User: My target is RuvC, the bacterial nuclease that resolves Holliday junctions: MIRVMGIDPGSVVTGYGVIETDGIRSFHLANGHLRLAGGSFVERLGDVHRRLAALLDEWQPAEVAVEEVFISNNAMSALKLGQARGAVITAVVARDIPVSEYAARQVKQVVTGTGGAAKSQVQRMICSHLAIAEPLQSDAADGLAVALCHAHSRTANRLAAAAGSGARVGRRRGGRGSGRGLRR

My starting design is an 89-residue minibinder: MKPKEAARELLKKFREDVKKEKKMTPDQLQAYGKAFMVLIDKGVFTEKQKKEIKRLFRKAFRPSSKNLPKEAKEFVLKIFEELLKKMKQ

A model of the two together, with the target as the first chain:
């Protein structure tokens, strides 16, 4: 069993989810969201970074998965999202935790079976996937979805390697201590 | 681990999980289904083993889907349908 944290960065709200997985079974450990509130945007970035750092220290995930940004038609929104994402990634990388990235379409495909799923569909399917009976906040559901997508990518890559296929999905070099992907 | 060894271990694990009559989540059924599809593409299962995988999925589906919302049931059914297509080529 390894612990995975999934993170869905946003310029207003960042969602996260924590699971443990062996590649076949995944268990929900935690979920939540970090709302950017108060102060200047720069101050909010610092707040997200510190709060995420505290979560990383608490949960000590072996691997982190982050959703890739979607490029918006609005340049300012794209810039803010990129800055929020940078605050998230630096908190993780500073702890030598390997980071993998996944496109929104990949995450939605794994969770719902369609790459264009609505946010409410992702939420409902996550509750079924992880047997969550209580109301689940939608941004937290997105964080859990990223974590599940990572769990499936890890399993697919392991089986492909065992069967002689070499393609990898969503994997990045980063951090230390990854049991996968050490290359020299 | 060799492909045939990975296939036997996966089938053994799935057989054990089904035998325990544990309710499997859509995530777990997806993980098994996708794993079987990868290994079937590599030609490492006999026809007898493919029939066993099919039987085990049918046996797992009913207790695992009993209290699932319609959307989640359809998700699991689609995984099983894709697996069946993979077995027929």

How does it sit?

Model: All structures and binding outcomes here are computed predictions, not measurements. The binder's second helix lies along the target's I24, H129, H152 and L159. From the fourth helix, F75 and A72 rest on the target's M125, and E71 forms a salt bridge with its R124. In the first helix, K13 pairs with the target's D22.

User: In the first trial, should I expect K22R with D27L to boost binding? Loop residue K22 has no lasting contact, while D27, in the second helix, hydrogen-bonds to the target's S26, H152 and, by its backbone, H129.

Model: No, expect a large decline. R22 stays unengaged, and L27 touches the target's H129 and L148 but makes none of those hydrogen bonds. Leucine may offer too little in exchange. The start remains the working design.

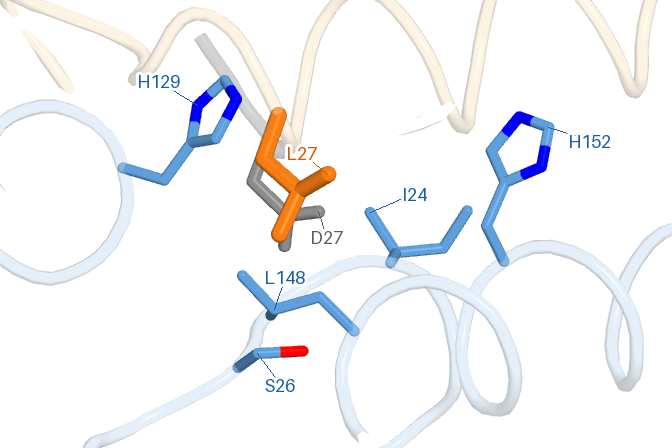
D27L near the target's S26, H129, L148 and H152, with the old side chain gray, the new one orange and target residues blue. Throughout, dashed lines are the polar contacts of just the one model drawn; the discussion ignores those that don't recur across predictions.

User: Do P26G and D27Y make a better or worse binder? P26, early in the second helix, leans on the target's S128 and H129, and D27 has its hydrogen bonds.

Model: A far worse one, by prediction. It cannot be placed reliably, so its contacts are unknown. Flexible glycine may loosen the start of the helix, though either swap could be responsible.

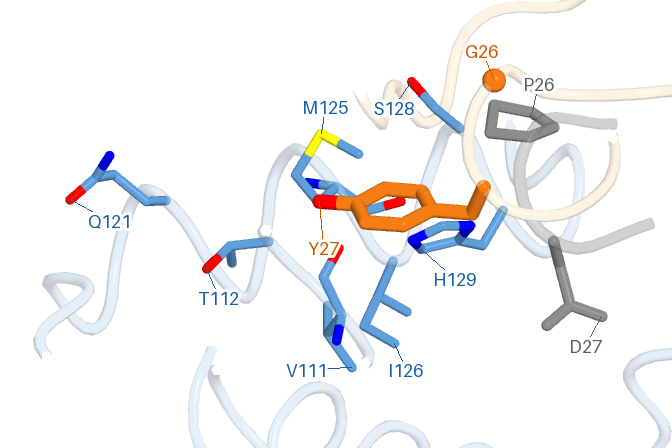
P26G and D27Y, overlaid on the earlier pose, near the target's M125, S128 and H129.

User: Can Y32F, K42R and A72Y out-bind the working design? Y32 and K42, in the second helix, touch the target's I24 and A163 respectively, and A72 touches its M125.

Model: No, the variant is predicted to fall far short, with no dependable placement. Tyrosine might crowd the space that suits alanine, but that is a guess.

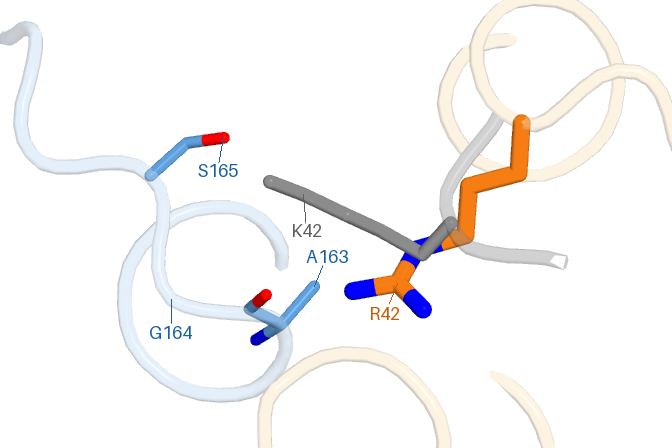
K42R, overlaid on the earlier pose, near the target's A163, G164 and S165.

User: Do Q28H, Y32N and K42Y make the association less stable? Q28, also in the second helix, meets the target's I24 and R25, Y32 its I24, and K42 its A163.

Model: Yes, much less stable in the prediction, and the binding arrangement is uncertain. Small, polar asparagine may cover the hydrophobic I24 poorly.

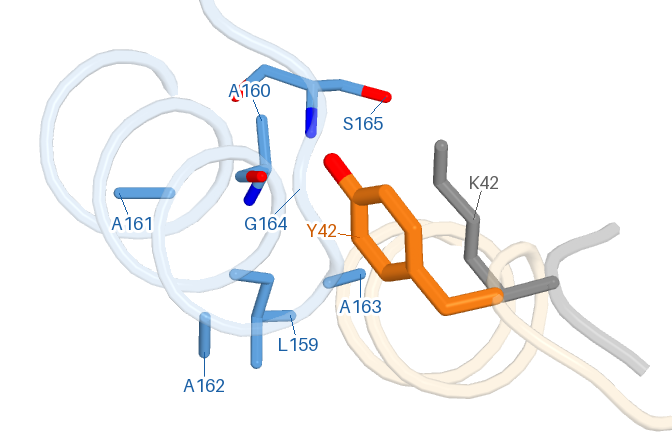
K42Y, overlaid on the earlier pose, near the target's L159 through S165.

User: Q30E, L39I and K42R, all in the second helix: good or bad for binding? Q30 hydrogen-bonds to the target's H152 and V110 backbone, L39 has no regular partner, and K42 touches A163.

Model: Bad; predicted binding drops sharply, leaving no trustworthy pose. Glutamate lacks glutamine's hydrogen-bond donor, which could matter beside a backbone carbonyl.

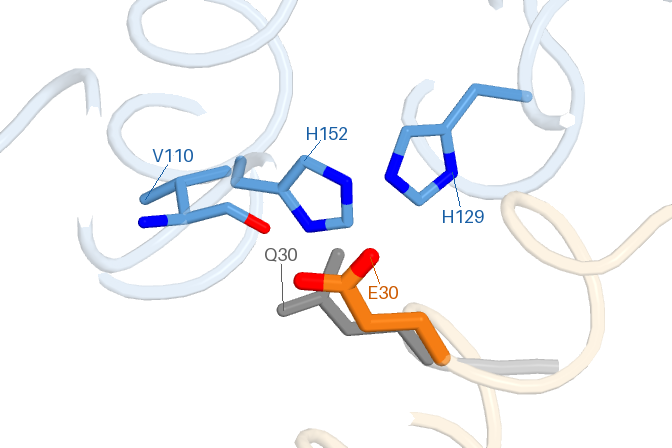
Q30E, overlaid on the earlier pose, near the target's V110, H129 and H152.

User: Should I expect a boost from D17E, P69E and F75L? D17, in the first helix, is unengaged, loop residue P69 grazes the target's S128, and F75 covers its T112, G113, M125 and H129.

Model: No, expect a steep decline. No clear pose emerges to explain it, although leucine may be too small to replace the ring.

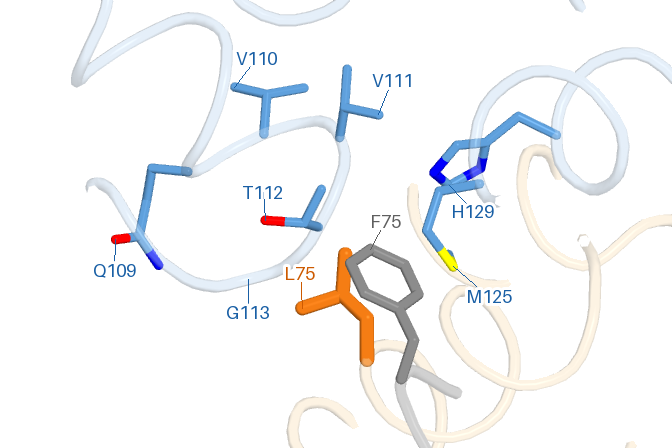
F75L, overlaid on the earlier pose, near the target's T112, G113, M125 and H129.

User: Better or worse with P3V, K22L and E71D? P3, in the first helix, touches the target's A163, K22 is free, and E71 pairs with R124 while resting on M125.

Model: Far worse, as modelled. V3 adds the target's A162, L22 stays free, and the shorter D71 keeps the salt bridge but leaves M125. These small shifts don't explain so large a loss.

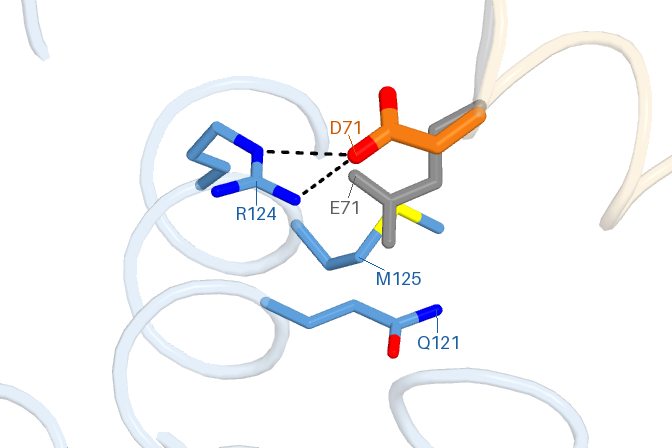
E71D near the target's Q121, R124 and M125.

User: Can D27F with V38I out-bind the working design? D27 hydrogen-bonds to the target's S26, H129 and H152, and V38, farther along the second helix, touches its L159.

Model: Yes, it is predicted to, and both swaps enter the working design. F27 keeps the backbone bond to H129 and nestles against the target's I24, S26, H129 and L148. I38 reaches A156 as well as L159. The binder's K34 now meets the target's H152, while Q30 loses its hydrogen bond there and E71 leaves M125. Burying more nonpolar surface probably outweighs the lost polar bonds, though the credit can't be divided between the swaps.

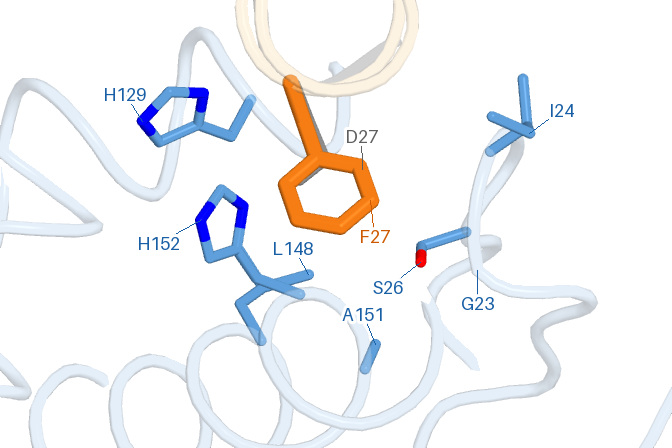
D27F among the target's I24, S26, H129, L148 and H152.

User: Do M1S, A31Q and Q49E destabilize the association? M1, at the binder's tip, brushes the target's A162, A31 in the second helix touches its I24, and Q49 in the third has no partner.

Model: No, the predicted association becomes more stable, and all three carry forward. Q31 still touches the target's I24 and hydrogen-bonds to its H152, T155 and G23 backbone. F27 also settles against H152. With S1 and E49 unengaged, glutamine's reach to these polar groups is the likeliest cause, though it isn't tested alone.

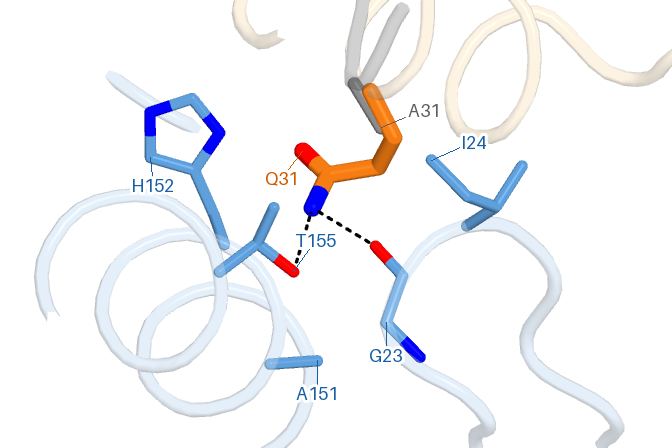
A31Q among the target's G23, I24, H152 and T155.

User: P26I and F27K: good or bad for binding? P26 leans on the target's S128 and H129, and F27 now sits among its S26, H129, L148, A151 and H152.

Model: Bad; computed affinity falls a long way, and the pose is unresolved. Burying lysine's charge beside L148 and A151 would plausibly be costly.

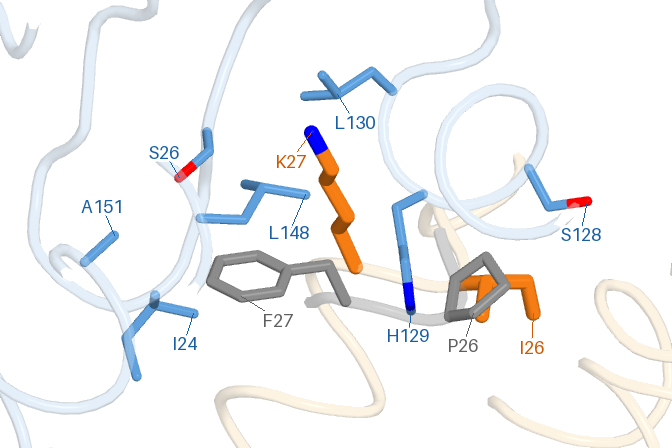
P26I and F27K, overlaid on the earlier pose, near the target's S128, H129, L148 and A151.

User: Should K2Y with F75N boost binding? K2, in the first helix, skims the target's A162, and F75 covers its T112, G113, M125 and H129.

Model: No, expect a large decline. Y2 rests on A162. N75 hydrogen-bonds to the T112 backbone and touches M125, but gives up G113 and H129. The binder's F27 and Q30 also slip off the target's H152, and its K20 nears the similarly charged R25. The new hydrogen bond seems a poor trade for the ring's coverage.

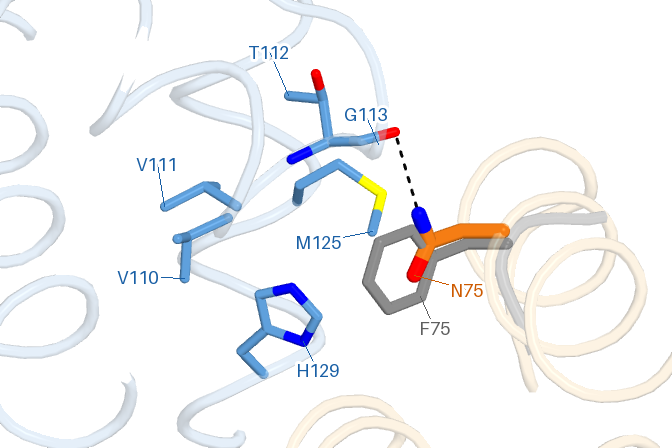
F75N near the target's T112, G113, M125 and H129.

User: Better or worse with F27H, A35W and A72P? F27 occupies the site by the target's H129 and L148, A35 in the second helix grazes its L159, and A72 touches its M125.

Model: Far worse, by prediction, with no credible placement. Histidine is more polar than phenylalanine, tryptophan is bulky, and proline can disrupt a helix, so any could contribute.

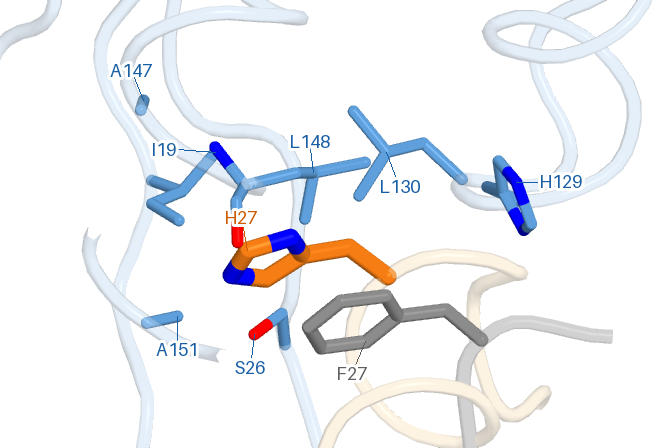
F27H, overlaid on the earlier pose, near the target's S26, H129, L148 and A151.

User: Can Q30Y, A72V and F75M out-bind the working design? Q30 bonds to the target's V110 backbone and touches H152, A72 meets M125, and F75 spans T112, G113, M125 and H129.

Model: No, the variant is predicted to fall far short. Y30 touches V110 and H152 without the hydrogen bond, V72 adds S128, and M75 trades G113 for V111. The binder's F27 also leaves the target's H152. Plenty of contact remains, so the lost bond or the loss of a rigid ring may be what matters.

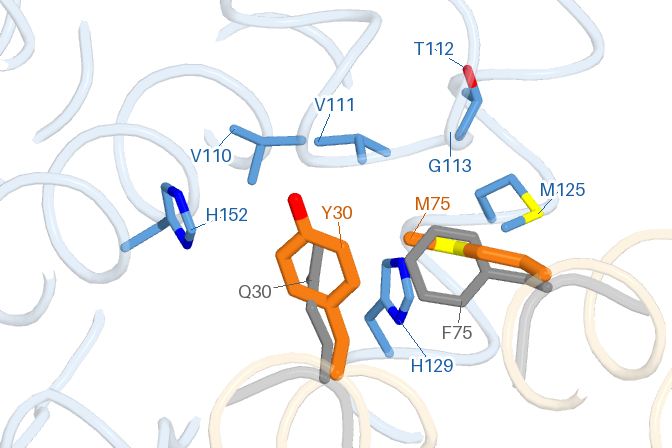
Q30Y and F75M near the target's V110, T112, M125, H129 and H152.

User: Do K22F, A35H and E71I make the association less stable? K22 lies near the target's positive R25, A35 grazes its L159, and E71 forms the salt bridge with its R124.

Model: Yes, less stable in the model. F22 removes the like-charge pairing but finds no partner. H35 reaches the target's I24, T155 and L159, while the binder's I38 loses A156. I71 touches Q121 and M125 but cannot form the salt bridge, a loss that may outweigh the added contacts.

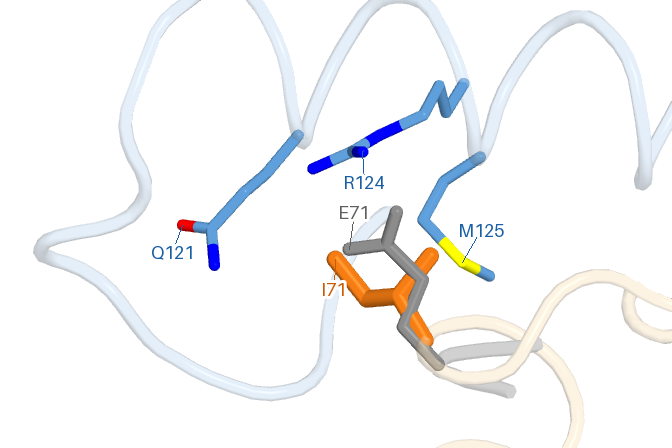
E71I near the target's Q121, R124 and M125.

User: F27Y, K42M and L68R: good or bad for binding? F27 sits by the target's H129, L148 and A151, K42 touches its A163, and loop residue L68 brushes its S128.

Model: Bad; predicted binding drops steeply, and the pose is in doubt. Tyrosine's hydroxyl may not fit where phenylalanine does, but the other swaps cloud that reading.

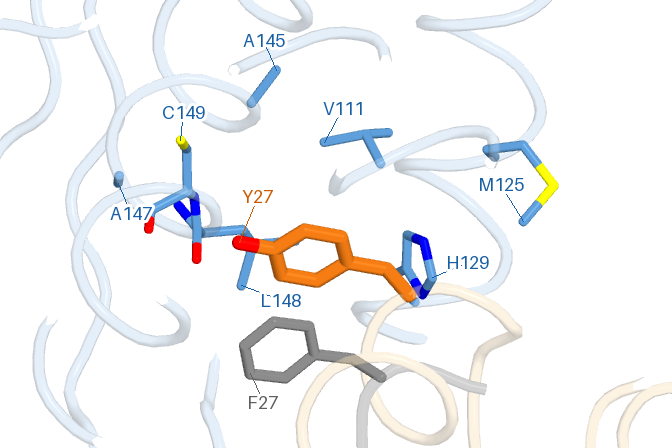
F27Y, overlaid on the earlier pose, near the target's H129, A145, L148 and C149.

User: Which design comes out best, and what does this target want?

Model: The best carries M1S, D27F, A31Q, V38I and Q49E, with a confidently modelled interface and better predicted binding than the start: SKPKEAARELLKKFREDVKKEKKMTPFQLQQYGKAFMILIDKGVFTEKEKKEIKRLFRKAFRPSSKNLPKEAKEFVLKIFEELLKKMKQ

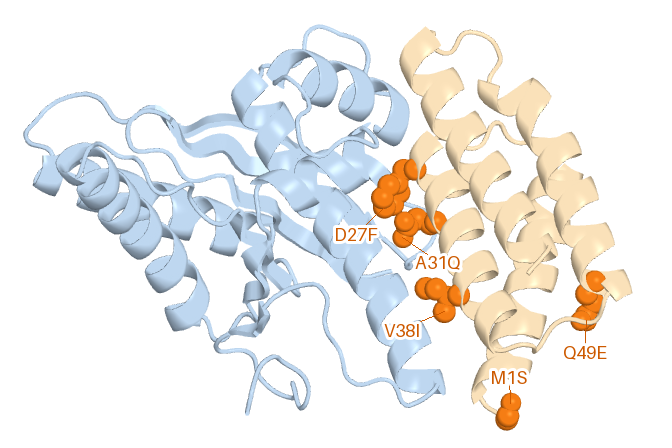
The final complex, with the target pale blue, the binder pale orange and the changed side chains as orange spheres.

The predictions favor phenylalanine at binder positions 27 and 75, the first against the target's H129, L148, A151 and H152, the second across its T112, G113, M125 and H129. They favor glutamines at 30 and 31, where the target offers backbone groups, H152 and T155 for hydrogen bonding. Isoleucine at 38 suits the nonpolar A156 and L159, and glutamate at 71 suits the charged R124. Compact P26 and A72 and the ring of Y32 are worth keeping too.

Since every trial combines swaps, these preferences are inferences. They argue against leucine, lysine, histidine or tyrosine at 27, against losing the ring at 75, and against trading away Q30's backbone bond or E71's salt bridge merely to touch more surface.